The target is chemotaxis protein CheW from a Methylobacteriaceae bacterium.

Target sequence: MLFLLFRLGDDCYALDCARVVEILPLLAIKKMLQAPPGIAGMLNYHGSLVPIVDLSEVALGRPAEARLSTRIVLARHGEEGREPTLFGMIAENATETLRCEPADFEFREGASNAHPGPLLAGPHGPVQRMDISGLLPASVNAFLSGQPAVR

Starting minibinder: MSDEDFKEKEYYLILQLINEDDPDDWDVDVEKVKSLEELEKVIEEYKKNNKGYRIIVYLGQKYKDGLLPNFEKIEDIEN

Structure prediction before any mutation:
Amino acid sequence: MLFLLFRLGDDCYALDCARVVEILPLLAIKKMLQAPPGIAGMLNYHGSLVPIVDLSEVALGRPAEARLSTRIVLARHGEEGREPTLFGMIAENATETLRCEPADFEFREGASNAHPGPLLAGPHGPVQRMDISGLLPASVNAFLSGQPAVR
Amino acid sequence: MSDEDFKEKEYYLILQLINEDDPDDWDVDVEKVKSLEELEKVIEEYKKNNKGYRIIVYLGQKYKDGLLPNFEKIEDIEN
């Protein structure tokens, strides 16, 4: 399995690359005044408006730093039985991948020990596996699904 | 960048087109390129077809085995 590594503050996370559609540089983003906190704005990608989440804003309460290592990660957002939608995530230090074999994954997670959440060995220490929907606030998940919260 | 580099890596352009006078007239295009000649032709075609736009061009590269791309901003044009 191939994972995209990125940072939220001092912590390292891994996103399954099977969920990734495209990795873009940090492009200019059209701001939206009525979006919930954590939505940086919209990107017009191949003629479609794609909502962009700032993961550092969501997780840390501050915008991602505008560095060359900061990427926009386009991914599929969707629930089973629905058409997947495209969204983007601004992720700091999204410049490395980690390849793990399925056997290594089971060994490292210690599933028989009931550890909270899977940890992967990374090039710079432990890496937490990311679940996209589980990371995002309910208001952000609702916005990405096209069902904004009632004001 | 040589034509031999295009044999071992995949290269592509990310072209962001910005009309600073119209917030609804922004777009991003992605064009795979196979040679330096093709890269230059694509950029010149975009300049020719998108007068009045700011054009920001990034070159992305990765090995054909699917490694994470590196990016370099190669143009920032007030066209």

All structures and binding outcomes here are computed predictions, and none comes from an experiment.

Round 1 applies W26F/F71M to the starting design, and predicted affinity is about unchanged. In the binder's loops, F26 keeps tryptophan's packing on target A28 and I29 and adds K30, but the backbone hydrogen bond to N44 goes. M71 covers the same target residues as phenylalanine (I23, L24, P25, R71), suggesting that a flexible hydrophobic side chain can also serve there. The starting design remains the incumbent.

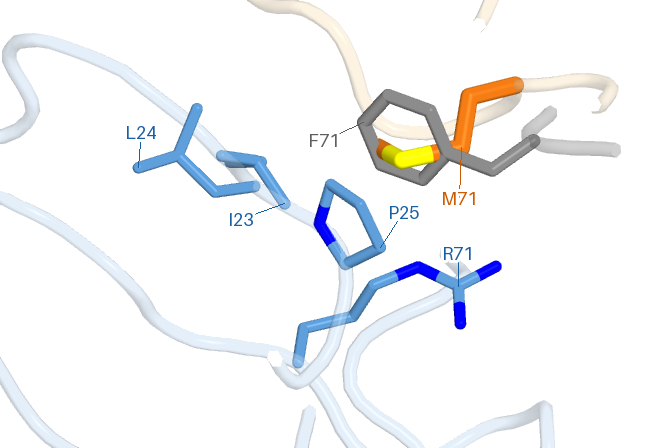
F71M beside target I23, L24, P25 and R71, with the old side chain gray, the new one orange and target residues blue. These views use one predicted model apiece and draw its polar contacts as dashes; the description keeps to bonds found in a majority of the models.

Round 2 tries I18L/D29Y, with a neutral predicted effect. Binder strand position 18 only grazes target A28 as isoleucine and has no steady contact as leucine. On the second strand, Y29 reaches target N44, where aspartate had no lasting partner. Elsewhere, gains for binder Y12 and V30 come with losses for Y58 and F71, and may cancel. Neither edit is kept.

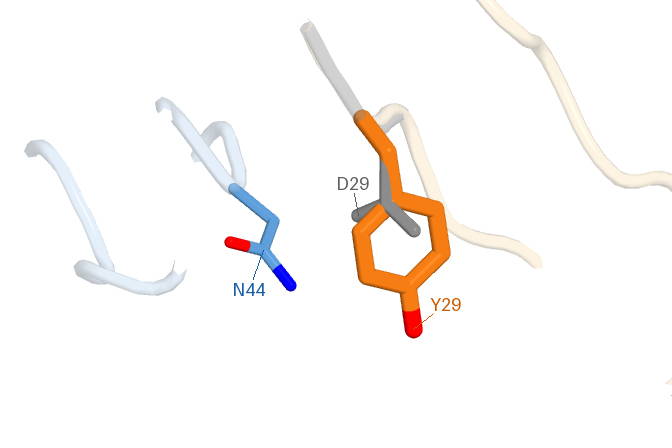
D29Y near target N44, with the old binder laid onto the new pose.

With D27P in round 3, predicted affinity rises. This binder loop position stops packing on target N44, so contacts do not explain the gain. Proline restricts the backbone and may steady the approach to binder V28, which pairs with the backbone of target N44 and H46. This design becomes the incumbent.

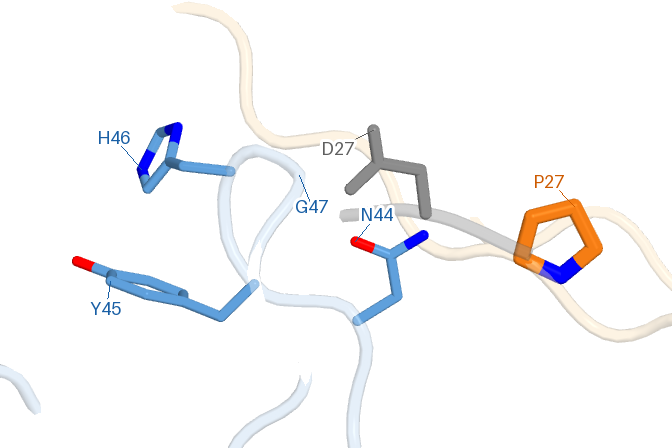
D27P alongside target N44, Y45, H46 and G47.

Round 4 brings Y58I/F71V, and the predicted effect is negative. In the incumbent, binder Y58 on the third strand rests on target P25 and L27, while F71 covers I23 through P25 and R71. The variant cannot be placed reliably. Shorter side chains may fail to span this largely hydrophobic surface, though the edits cannot be judged separately. Both are dropped.

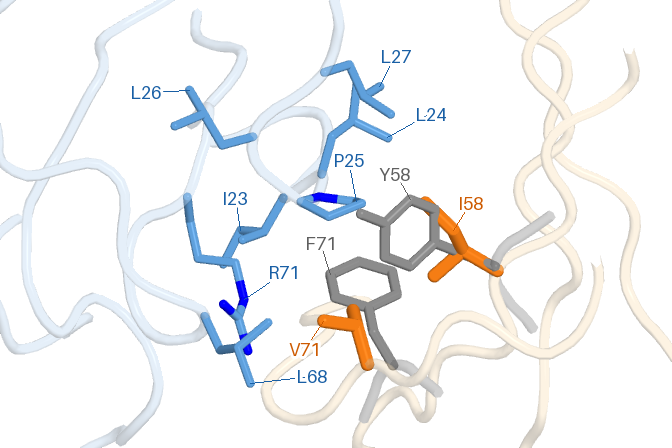
F71V and Y58I near target I23 through L27 and R71.

Predicted affinity falls with I14L/P69S in round 5. Binder I14, on the first strand, packs against target L24, P25 and L27; binder P69 touches I23 and makes a backbone hydrogen bond to R71. The new binding mode is uncertain. Leucine's different branching or a looser loop could be responsible, and the incumbent stays.

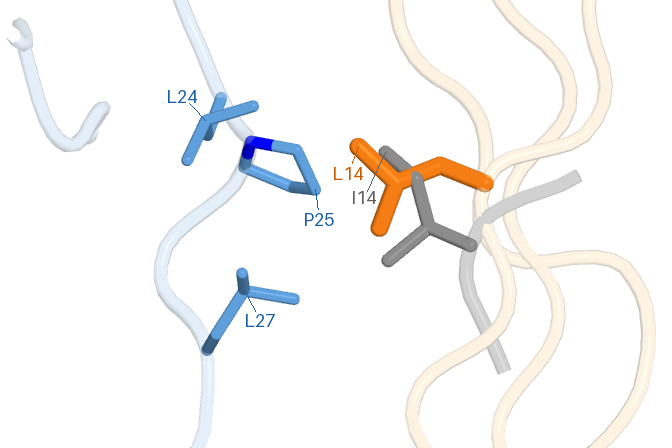
I14L facing target L24, P25 and L27.

For I14K/L68M in round 6, the predicted effect is strongly negative. No dependable complex emerges. Lysine would bring a charge to the hydrophobic patch under binder position 14, while methionine replaces a loop leucine lying on target T95, E96 and T97. The charge is the likelier culprit on chemical grounds, but the pair does not isolate it. Both edits are discarded.

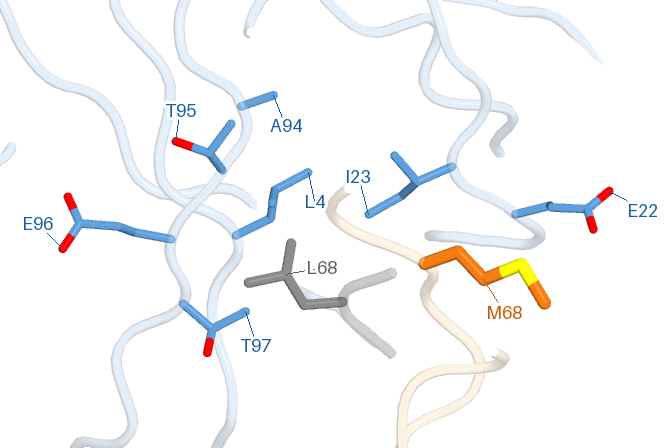
L68M near target T95, E96 and T97, with the variant laid onto the earlier design's pose.

Round 7 introduces L68D/F71D, and predicted affinity falls. Binder D68 loses leucine's hold on target T95 through T97. Binder D71 keeps P25 and forms a salt bridge with target R71, but gives up I23 and L24. Even with another new salt bridge, from binder K62 to target E22, charge pairing appears a poor exchange for hydrophobic packing. The incumbent is retained.

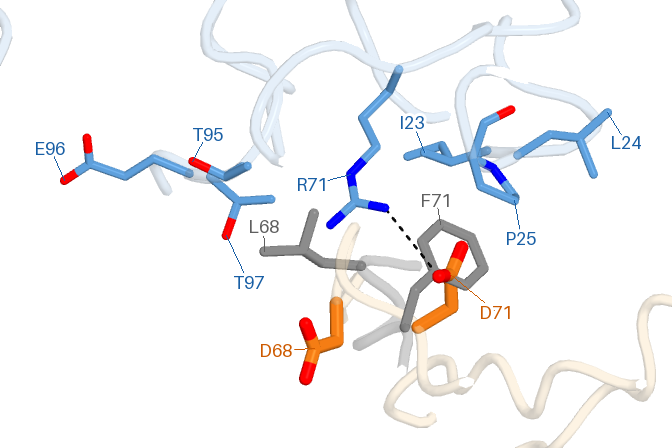
F71D and L68D with target I23 through P25, R71 and T95 through E96 and T97.

L67V, in round 8, leaves predicted affinity essentially level. The binder's loop leucine packs on target C17, V20 and I23, whereas valine has no steady contact. Neighboring binder L68 picks up I23 and lets go of E96, so the loop may be compensating. The edit is not carried forward.

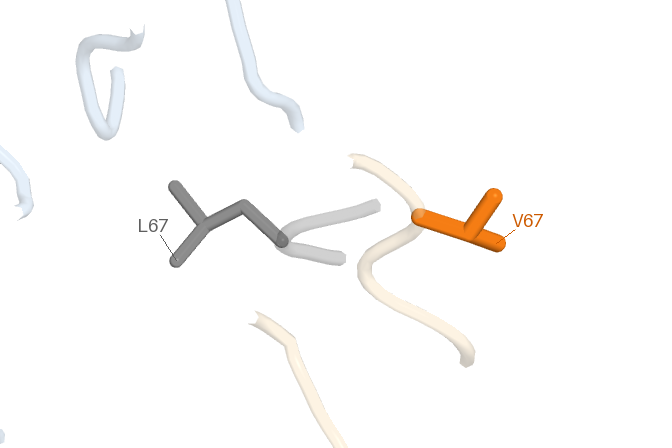
L67V, with the old binder laid onto the new pose and no target residue close enough to draw.

In round 9, L67S/F71W has a negative predicted effect. Serine removes the hydrophobic side chain at binder position 67, and tryptophan enlarges the ring that sits against target I23 through P25 and R71. The variant has no trustworthy pose. Since losing the contacts of position 67 was tolerated with valine, crowding at 71 is plausible, though unproven. The incumbent stands.

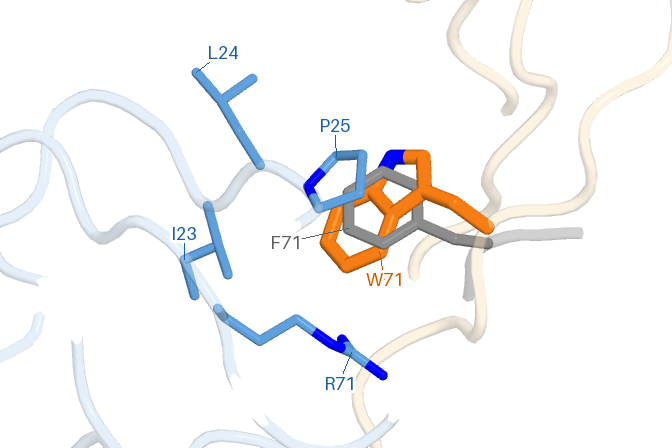
F71W beside target I23, L24, P25 and R71.

Round 10 makes Q16R/K32P, and predicted affinity rises. On the binder's first strand, Q16 packs on target L27 and A28; R16 keeps L27 and hydrogen-bonds to the A28 backbone, a role suited to a long side chain with a donor tip. Binder position 32 has no steady target contact before or after. Binder V28 gains target Y45, and binder L68 gains L4 and I23 as L67 loses its packing. Credit cannot be divided between the edits, and both enter the incumbent.

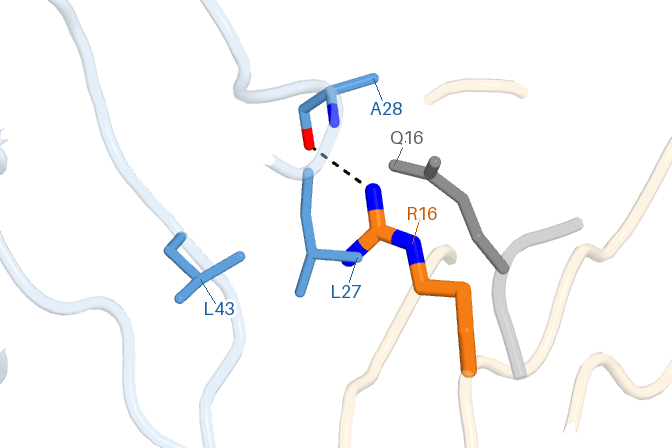
Q16R near target L27, A28 and L43.

V30Q follows in round 11, and predicted affinity falls sharply. Binder V30, on the second strand, packs on target E22 and makes a backbone hydrogen bond to H46. With glutamine, the binder's placement is unresolved. A compact, strand-favoring valine probably supports that backbone contact better than a longer polar residue, and it is kept.

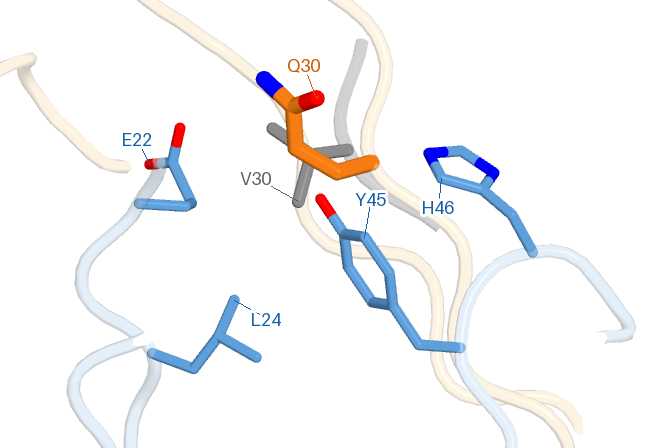
V30Q among target E22, L24, Y45 and H46.

The predicted effect of I14F, in round 12, is strongly negative. Binder I14 now packs on target L24, and the phenylalanine variant yields no reliable complex. The ring is hydrophobic but probably too bulky, which would agree with the earlier results for pairs containing leucine or lysine here. The edit is rejected.

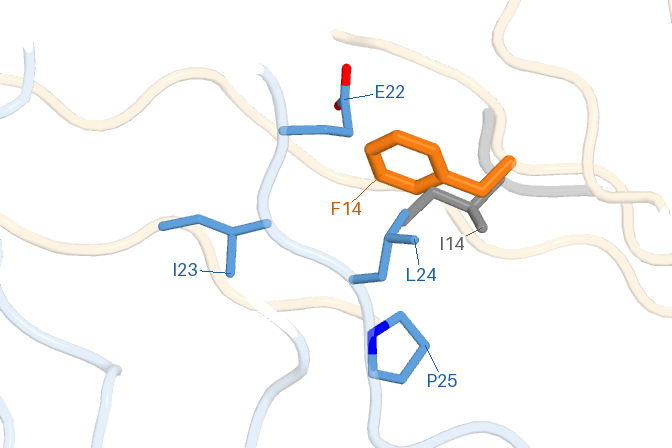
I14F near target E22 through P25, with the variant laid onto the earlier design's pose.

Round 13 tests D29Q, and predicted affinity falls steeply. Binder D29 now lies against target H46, and glutamine leaves the binding mode uncertain. The carboxylate may suit the histidine, but tyrosine was tolerated here in an earlier background alongside I18L, so the contacts offer no firm explanation. Aspartate stays.

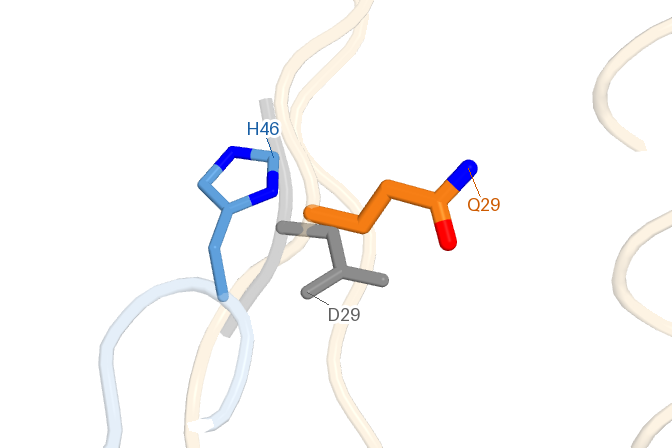
D29Q beside target H46, with the variant laid onto the earlier design's pose.

L68A in round 14 barely moves predicted affinity. Alanine gives up the binder leucine's packing on target L4, I23 and T97, while binder D65 gains a salt bridge to target R99. The leucine seems dispensable in this background, which hints that the other edits drove the losses in rounds 6 and 7. The incumbent is unchanged.

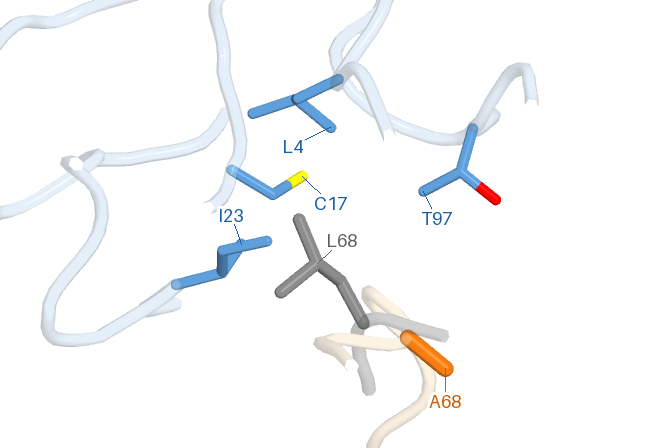
L68A near target L4, C17, I23 and T97.

With V28W in round 15, the predicted effect is heavily negative. Binder V28 nestles against target L27, L43 and Y45 while its backbone pairs with N44 and H46. The tryptophan variant has no credible pose, probably because so large a ring would push the paired backbones apart. Valine is retained.

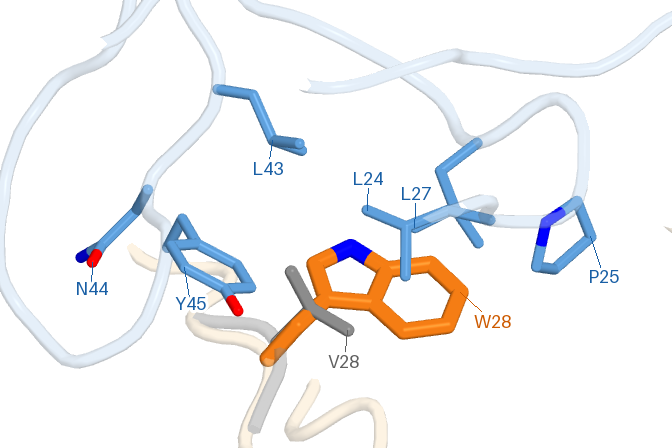
V28W near target L27, L43, N44 and Y45, with the variant laid onto the earlier design's pose.

Round 16, L67G, is neutral for predicted affinity. Leucine and glycine alike only brush target T97, and binder L68 loses I23 without evident cost. As with valine, this binder side chain seems to matter little. The edit is not adopted.

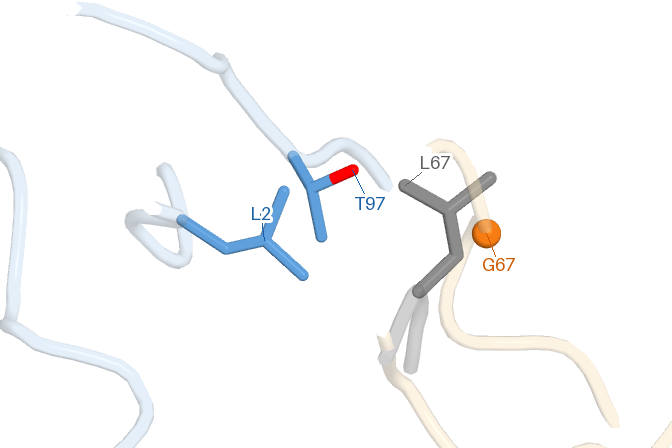
L67G near target L2 and T97.

In round 17, I14V makes predicted affinity rise sharply. Although a methyl group smaller, binder V14 keeps target L24 and adds P25. Binder Y63 also gains packing on target L2, C17 and T97, while binder L68 loses I23. A smaller branched residue may let the binder settle more snugly, consistent with the poor showing of every variant carrying leucine, lysine or phenylalanine here. This becomes the incumbent.

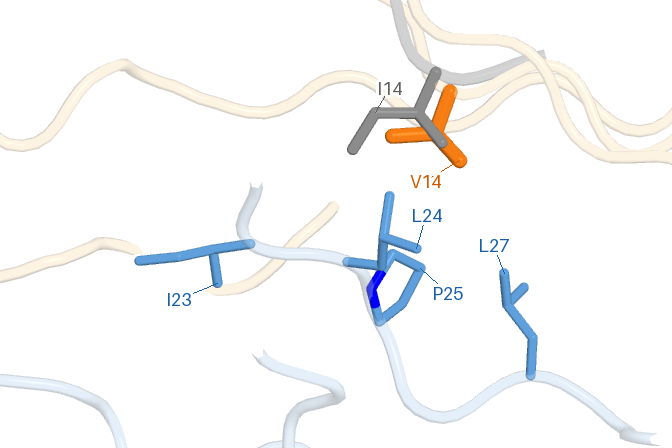
I14V facing target I23, L24, P25 and L27.

The best design overall carries I14V/Q16R/D27P/K32P. Its predicted affinity is far above that of the start, and its interface is modelled with confidence.

Final minibinder: MSDEDFKEKEYYLVLRLINEDDPDDWPVDVEPVKSLEELEKVIEEYKKNNKGYRIIVYLGQKYKDGLLPNFEKIEDIEN

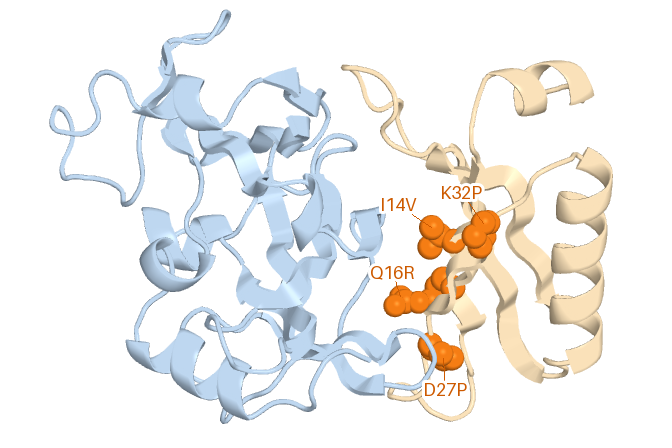
The whole final complex, with the target pale blue, the binder pale orange and side chains that differ from the start as orange spheres.

The predictions favor a binder that pairs its backbone with target N44 and H46 and covers the hydrophobic stretch from I23 to L27. Small branched side chains suit the center: valine at binder 14 against target L24 and P25, at 28 against L27, L43 and Y45, and at 30 against E22. Larger hydrophobic residues surround them, with binder Y58 on target P25 and L27, binder F71 (or possibly methionine) on I23 through P25 and R71, and binder Y63 on L2, C17, V20, I23 and T97.

Proline is favored at binder 27, where it packs on target N44 in the final model, and aspartate is preferred to glutamine at 29. Binder R16, adopted together with P32, hydrogen-bonds to the backbone of target A28, and binder D24 forms a salt bridge with target K30. Binder positions 67 and 68 tolerate smaller side chains. The predictions argue against bulky rings at binder 14 or 28 and glutamine at 30 and, less certainly because those edits came in pairs, against charge at 14 or 71.